Researcher: The target is a restriction endonuclease type IV Mrr domain-containing protein, possibly just one domain of it: MRNTLSYEEISDGTHFEELVAAYFRDIKEDKNNNISNVDLIQNGIGSDGGVDILIDFSISDDIKIFKRRWIVQCKFWDKNIPASAINTINIPTLIHSYKASGYLLICKSNPTETVTKLFTRLNDECRYNYHYEYWDGRQFLQKLKIRRSLFEVFFPDYNEFLTSKLPTQ

The starting design is a 71-residue minibinder: SDYSPLDQDERFDVVDMAIDRQGLGLSPPLADLRARMRAAGSDAEHMALFLQAMAEVMREGRENRARQARQ

Where do they meet?

Modeller: Mainly along the target's C-terminal helices and tail, between K145 and Q169. The binder's N-terminal loop lies against the target's F161 and K165, helix 1 runs past K145, R148, Y158 and L162, and helix 3 meets P167 and Q169. All structures and outcomes here are computed, with the interface assessed in predicted models rather than measured.

Researcher: For the first step, is Y3R+P5T expected to keep, gain or lose binding?

Modeller: Likely to lose it. In the binder's loop, Y3 lies against the target's K165 and hydrogen-bonds to its backbone, while P5 only grazes F161 and K165. Arginine may be repelled by that lysine, but the variant has no reliable pose, and either substitution could be responsible.

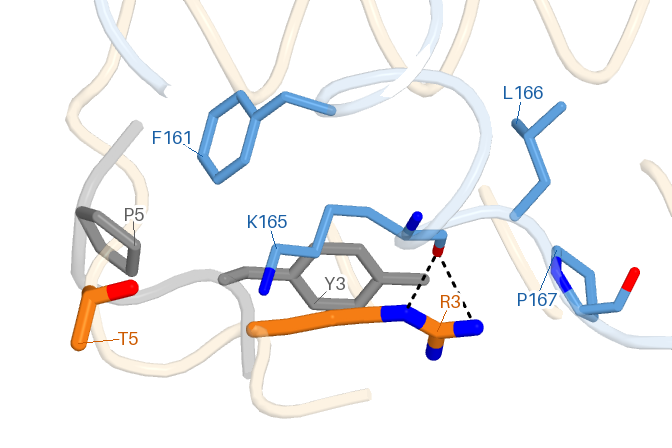
Y3R+P5T near the target's F161 and K165, with old side chains gray, new ones orange and target residues blue. In every panel, a dashed line is a polar contact in that particular model; a bond that most other predictions lack is treated as absent in the text.

Researcher: Does D9L bring stronger predicted binding than the starting design?

Modeller: No, predicted binding weakens sharply, leaving the binder's placement uncertain. D9, in helix 1, rests against the target's K145 and I146. Leucine might seem a good partner for isoleucine, but I infer that a negative charge beside the lysine matters more.

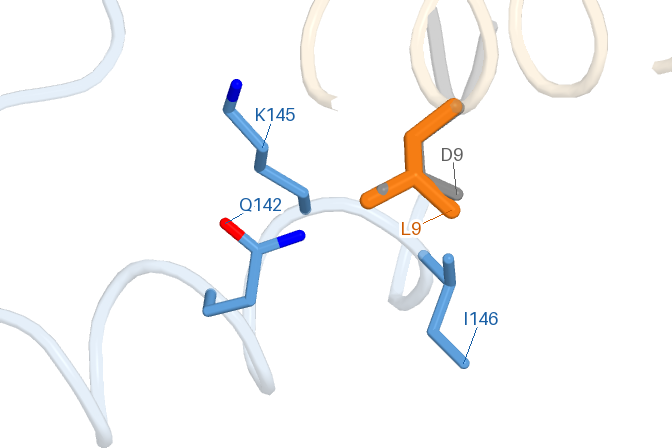
D9L overlaid on the earlier pose, near the target's K145 and I146.

Researcher: Would you expect D2E to destabilise the complex?

Modeller: Yes, it is likely destabilised, with no dependable pose. The binder's loop residue D2 hydrogen-bonds to the target's K165 through its own backbone. Glutamate keeps both that backbone and the charge, so the contacts don't explain the loss.

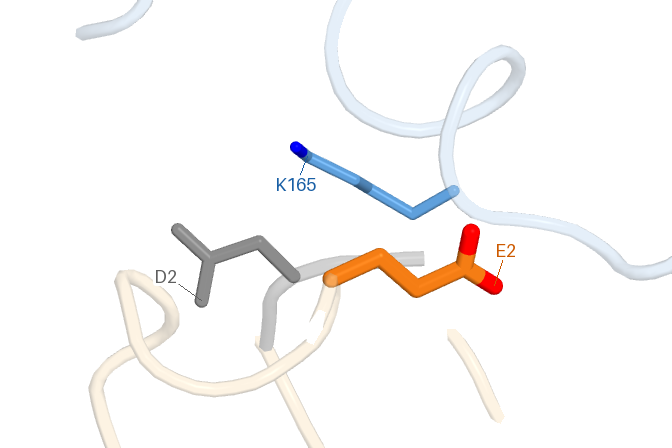
D2E beside the target's K165.

Researcher: True or false: S1N+M17I changes predicted binding very little.

Modeller: False; it deteriorates greatly in the prediction, and the new contacts are uncertain. The binder's first residue, S1, hydrogen-bonds to the backbone of the target's K165. M17 reaches from helix 1 to the target's R148, L162, T163 and L166. Shorter, branched isoleucine may not span that surface, though S1N could also contribute.

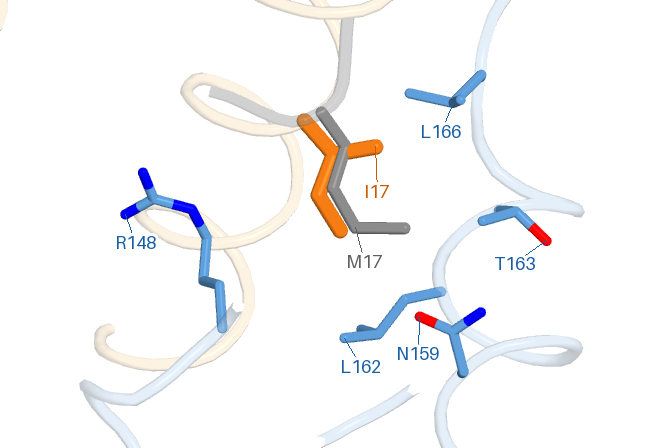
M17I among the target's R148, L162, T163 and L166.

Researcher: Say we engineer in D9K+M58I. Gain, loss, or no real change?

Modeller: A large predicted loss, without a trustworthy pose. Lysine at binder position 9 puts a positive charge where aspartate meets the target's K145. As with D9L, the acid is gone, which may be the common cause. But M58, in helix 3, sits against the target's P167, and altering it could hurt too.

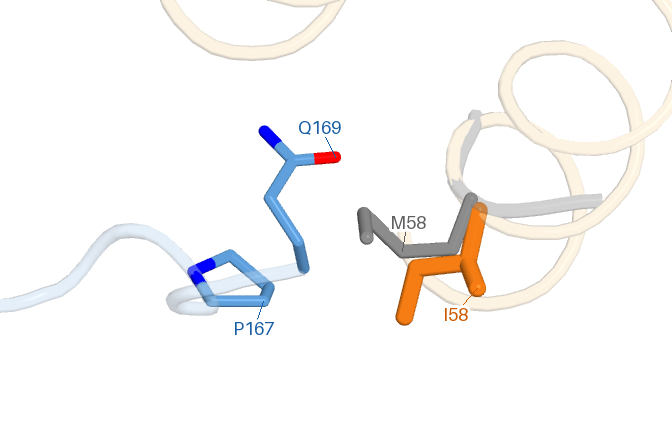
M58I overlaid on the earlier pose, near the target's P167 and Q169.

Researcher: Should P5Y+D20Q keep, gain or lose binding?

Modeller: It is likely to lose binding. D20, in helix 1, forms a salt bridge with the target's R148, which neutral glutamine cannot do. Tyrosine also adds bulk to the loop near the target's F161. The variant's pose is unresolved, and I can't separate these effects.

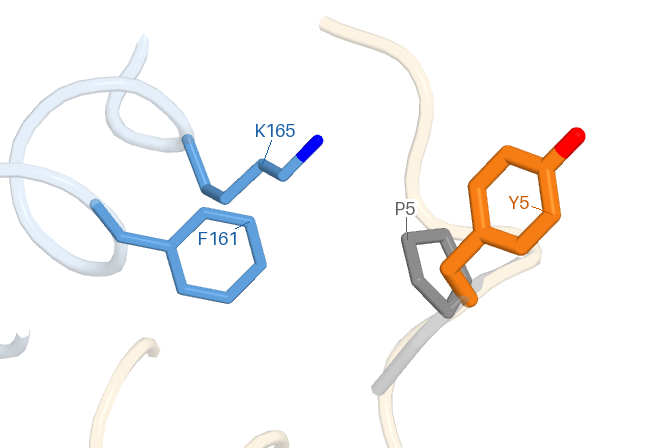
P5Y overlaid on the earlier pose, near the target's F161 and K165.

Researcher: Does A18V+R21N strengthen predicted binding?

Modeller: No, it is predicted to be much weaker, with no convincing placement. Both positions are in helix 1 by the target's L166, which A18 brushes and R21 leans on. Asparagine lacks arginine's long aliphatic stem, and both new residues favor helices less than the old ones. Either could matter.

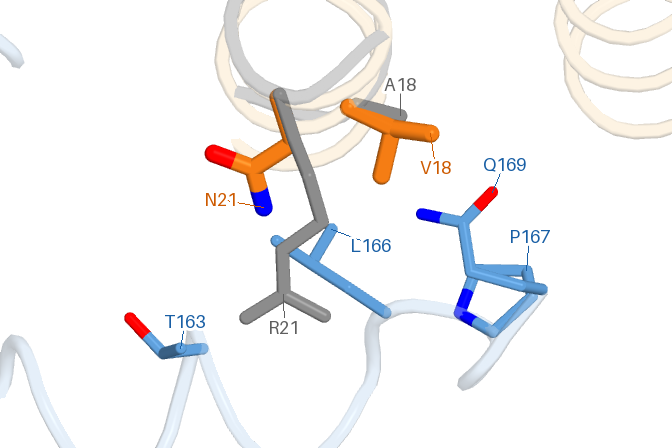
A18V+R21N overlaid on the earlier pose, near the target's L166 and P167.

Researcher: Would you expect Y3E to destabilise the complex?

Modeller: Yes, it is likely destabilised severely, and no clear pose emerges. Glutamate complements the charge of the target's K165, but gives up the ring that lies against it. Since the Y3R variant also fares poorly, I infer that this loop position needs tyrosine's shape more than either charge.

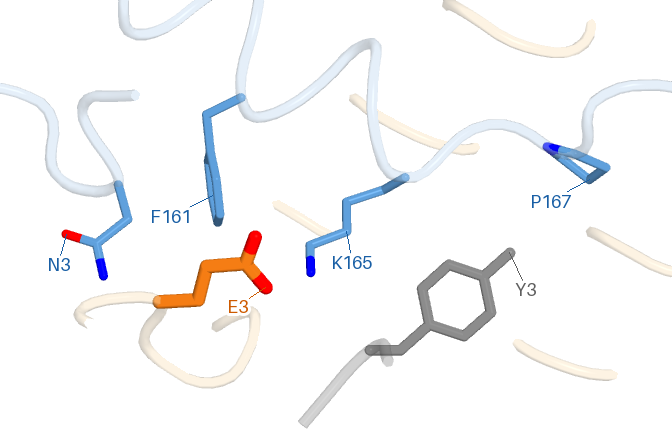
Y3E overlaid on the earlier pose, near the target's F161 and K165.

Researcher: True or false: D13K makes little difference to predicted binding.

Modeller: False; predicted binding falls steeply. D13, in helix 1, touches the target's R148, with K145 nearby. A full positive charge on a long side chain plausibly meets repulsion there, although the model is too uncertain to show it.

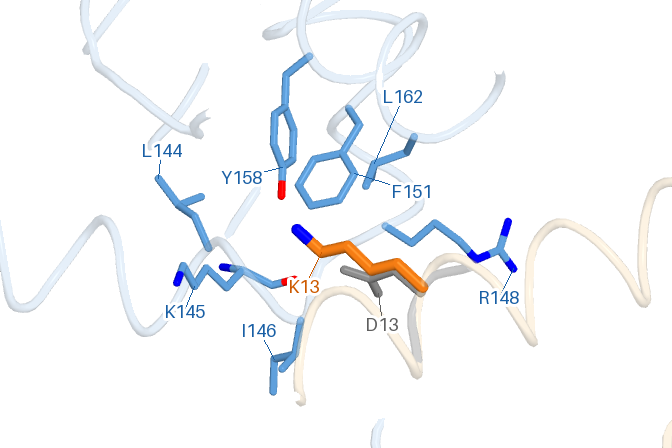
D13K overlaid on the earlier pose, near the target's K145, R148 and F151.

Researcher: Say we introduce E10D+M54E. Gain, loss, or no real change?

Modeller: A predicted loss, with the pose in doubt. E10, in helix 1, touches and hydrogen-bonds to the target's Y158, and aspartate may be too short to do the same. M54E puts a charge where helix 3 makes nonpolar contact with the target's P167. Neither is tested alone.

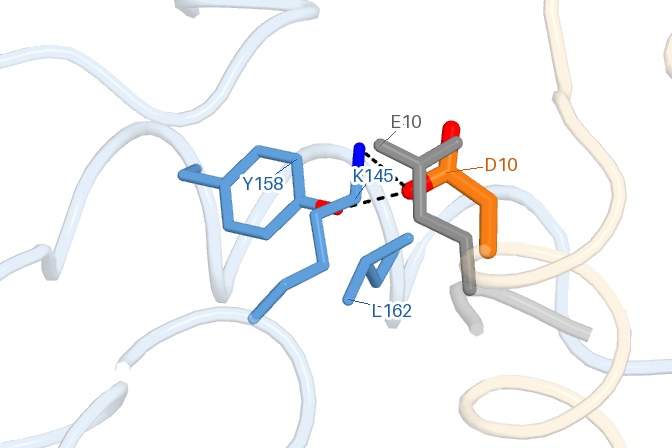
E10D near the target's K145, Y158 and L162.

Researcher: Is P5D expected to keep, gain or lose binding?

Modeller: Likely to gain. Where the loop's proline makes only glancing contact, aspartate settles against the target's F161 and forms a salt bridge with K165. That charge pairing plausibly explains the gain, and neither threonine nor tyrosine can offer it. The P5D variant replaces the start as the best design so far.

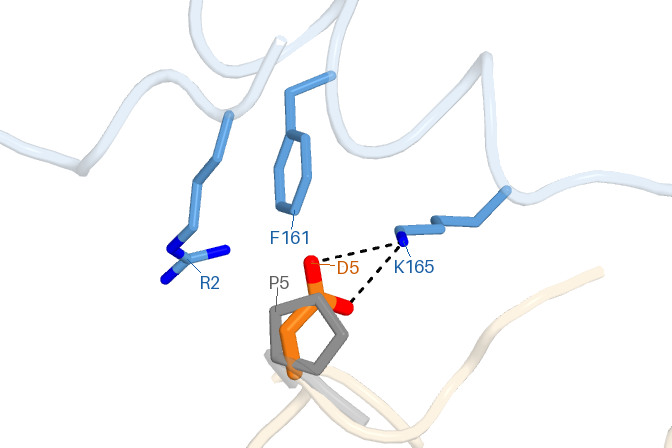
P5D beside the target's F161 and K165.

Researcher: Does adding E10Y+R65S bring stronger predicted binding than the best design so far?

Modeller: No, predicted binding is far weaker, and the placement unreliable. In the P5D design, E10 forms a salt bridge with the target's R2, hydrogen-bonds to Y158 and touches L162. Tyrosine may be too bulky for that space. R65, in helix 3, only skims the target's Q169, but I can't rule out a cost from R65S.

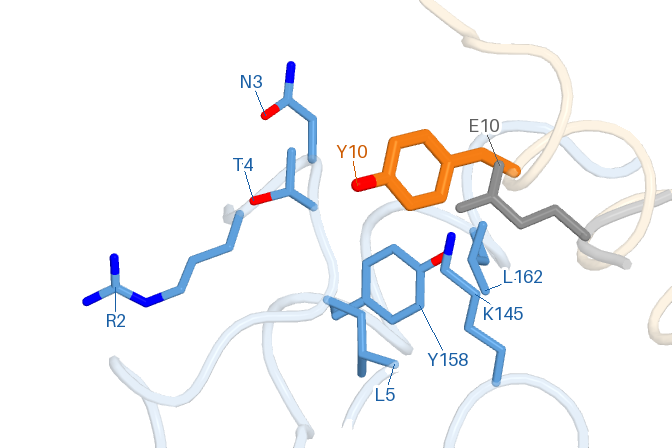
E10Y near the target's R2, Y158 and L162.

Researcher: Would you expect E10L+D16E to destabilise the complex?

Modeller: No, it is likely stabilised, and both substitutions join P5D in the best design so far. L10 trades glutamate's polar bonds for packing against the target's N3, Y158 and F161, so a medium-sized nonpolar side chain seems tolerated. Further along helix 1, E16 keeps aspartate's contact and salt bridge with the target's R148. The binder's R21 gains a hydrogen bond to the target's T163, while M17 loses touch with R148. Neither substitution can claim the gain alone.

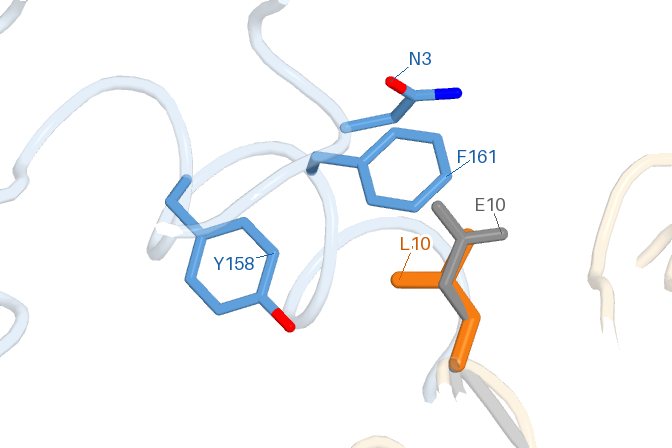
E10L near the target's N3, Y158 and F161, with the old binder overlaid on the new pose.

Researcher: True or false: against the best design so far, M17D+M54E changes predicted binding very little.

Modeller: False; it is predicted to deteriorate badly, with no credible pose. The binder's M17 covers the target's L162 and L166, and M54 meets P167. Both substitutions put a charge against nonpolar surface, where shedding water is probably costly.

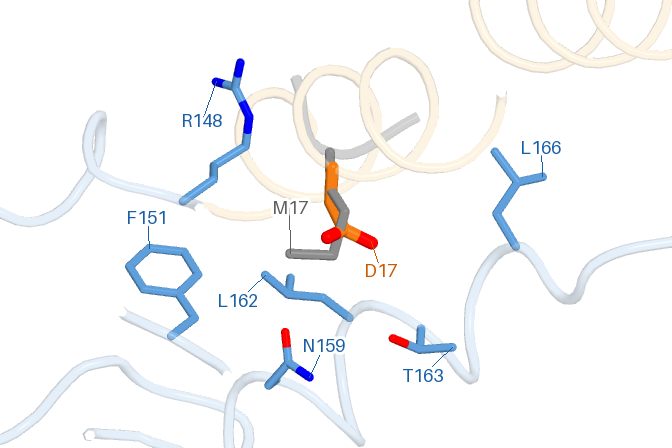
M17D near the target's L162, T163 and L166.

Researcher: Say we make M17E+A18V instead. Gain, loss, or no real change?

Modeller: A large predicted loss, and the pose is uncertain. Glutamate is closer to methionine in length, yet still brings a charge to the target's L162 and L166. Every variant replacing the binder's M17 fares poorly, suggesting a need for a long nonpolar side chain. Each carries another substitution, however, and A18V also appears in an earlier losing pair.

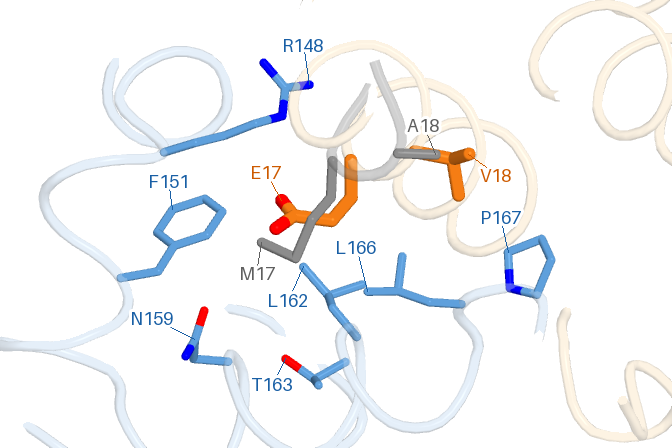
M17E+A18V near the target's L162, L166 and P167.

Researcher: Is L10E+D13H expected to keep, gain or lose binding?

Modeller: Likely to gain a great deal, and it is carried forward. Back at binder position 10, glutamate hydrogen-bonds to the target's Y158 and touches K145 and L162. In the preceding best design, D13 has a salt bridge with the target's K145, a hydrogen bond to Y158 and contact with L162. H13 instead bonds to the backbone of K145 and nestles against I146, R148 and F151. Unlike lysine, histidine offers a ring and can stay neutral, which may suit this positive patch.

Elsewhere, the binder's S1 gains a hydrogen bond to the backbone of the target's K165, D5 gains contact with F161, and D7 a salt bridge with K145. E16 loses its packing on the target's R148, and R21 its bond to T163. The gain belongs to the pair together.

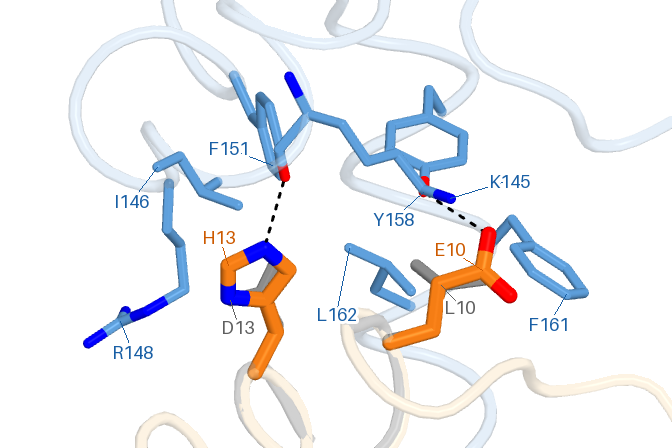
L10E+D13H near the target's K145, I146, R148, F151 and Y158, with the old binder overlaid on the new pose.

Researcher: Which design is best overall?

Modeller: That one, which is P5D+D13H+D16E relative to the start. It has a confidently modelled interface and far better predicted binding. Its sequence is: SDYSDLDQDERFHVVEMAIDRQGLGLSPPLADLRARMRAAGSDAEHMALFLQAMAEVMREGRENRARQARQ

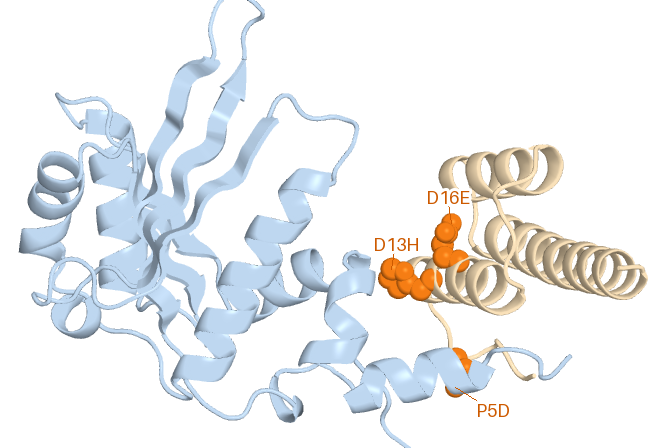
The final complex, with the target pale blue, the binder pale orange and side chains that differ from the start as orange spheres.

Researcher: What does this target want from a binder?

Modeller: The predictions favor acids facing its basic residues: the binder's D5 by the target's K165, D7 and D9 by K145, and D20 by R148. They favor keeping the loop's S1, D2 and Y3 along the target's K165. In helix 1, the best combination has histidine at 13, against the target's I146, R148 and F151, and glutamate at 10, bonded to Y158, though leucine also seems tolerated at 10. E16 is carried along without clear evidence of its own benefit.

For the target's nonpolar stretch of L162, L166 and P167, the predictions favor long side chains: the binder's M17, R21, M54 and M58, although that evidence comes from paired substitutions. They argue against losing the ring at binder position 3 or the acid at 9, placing lysine at 13, and putting charges at 17 or 54.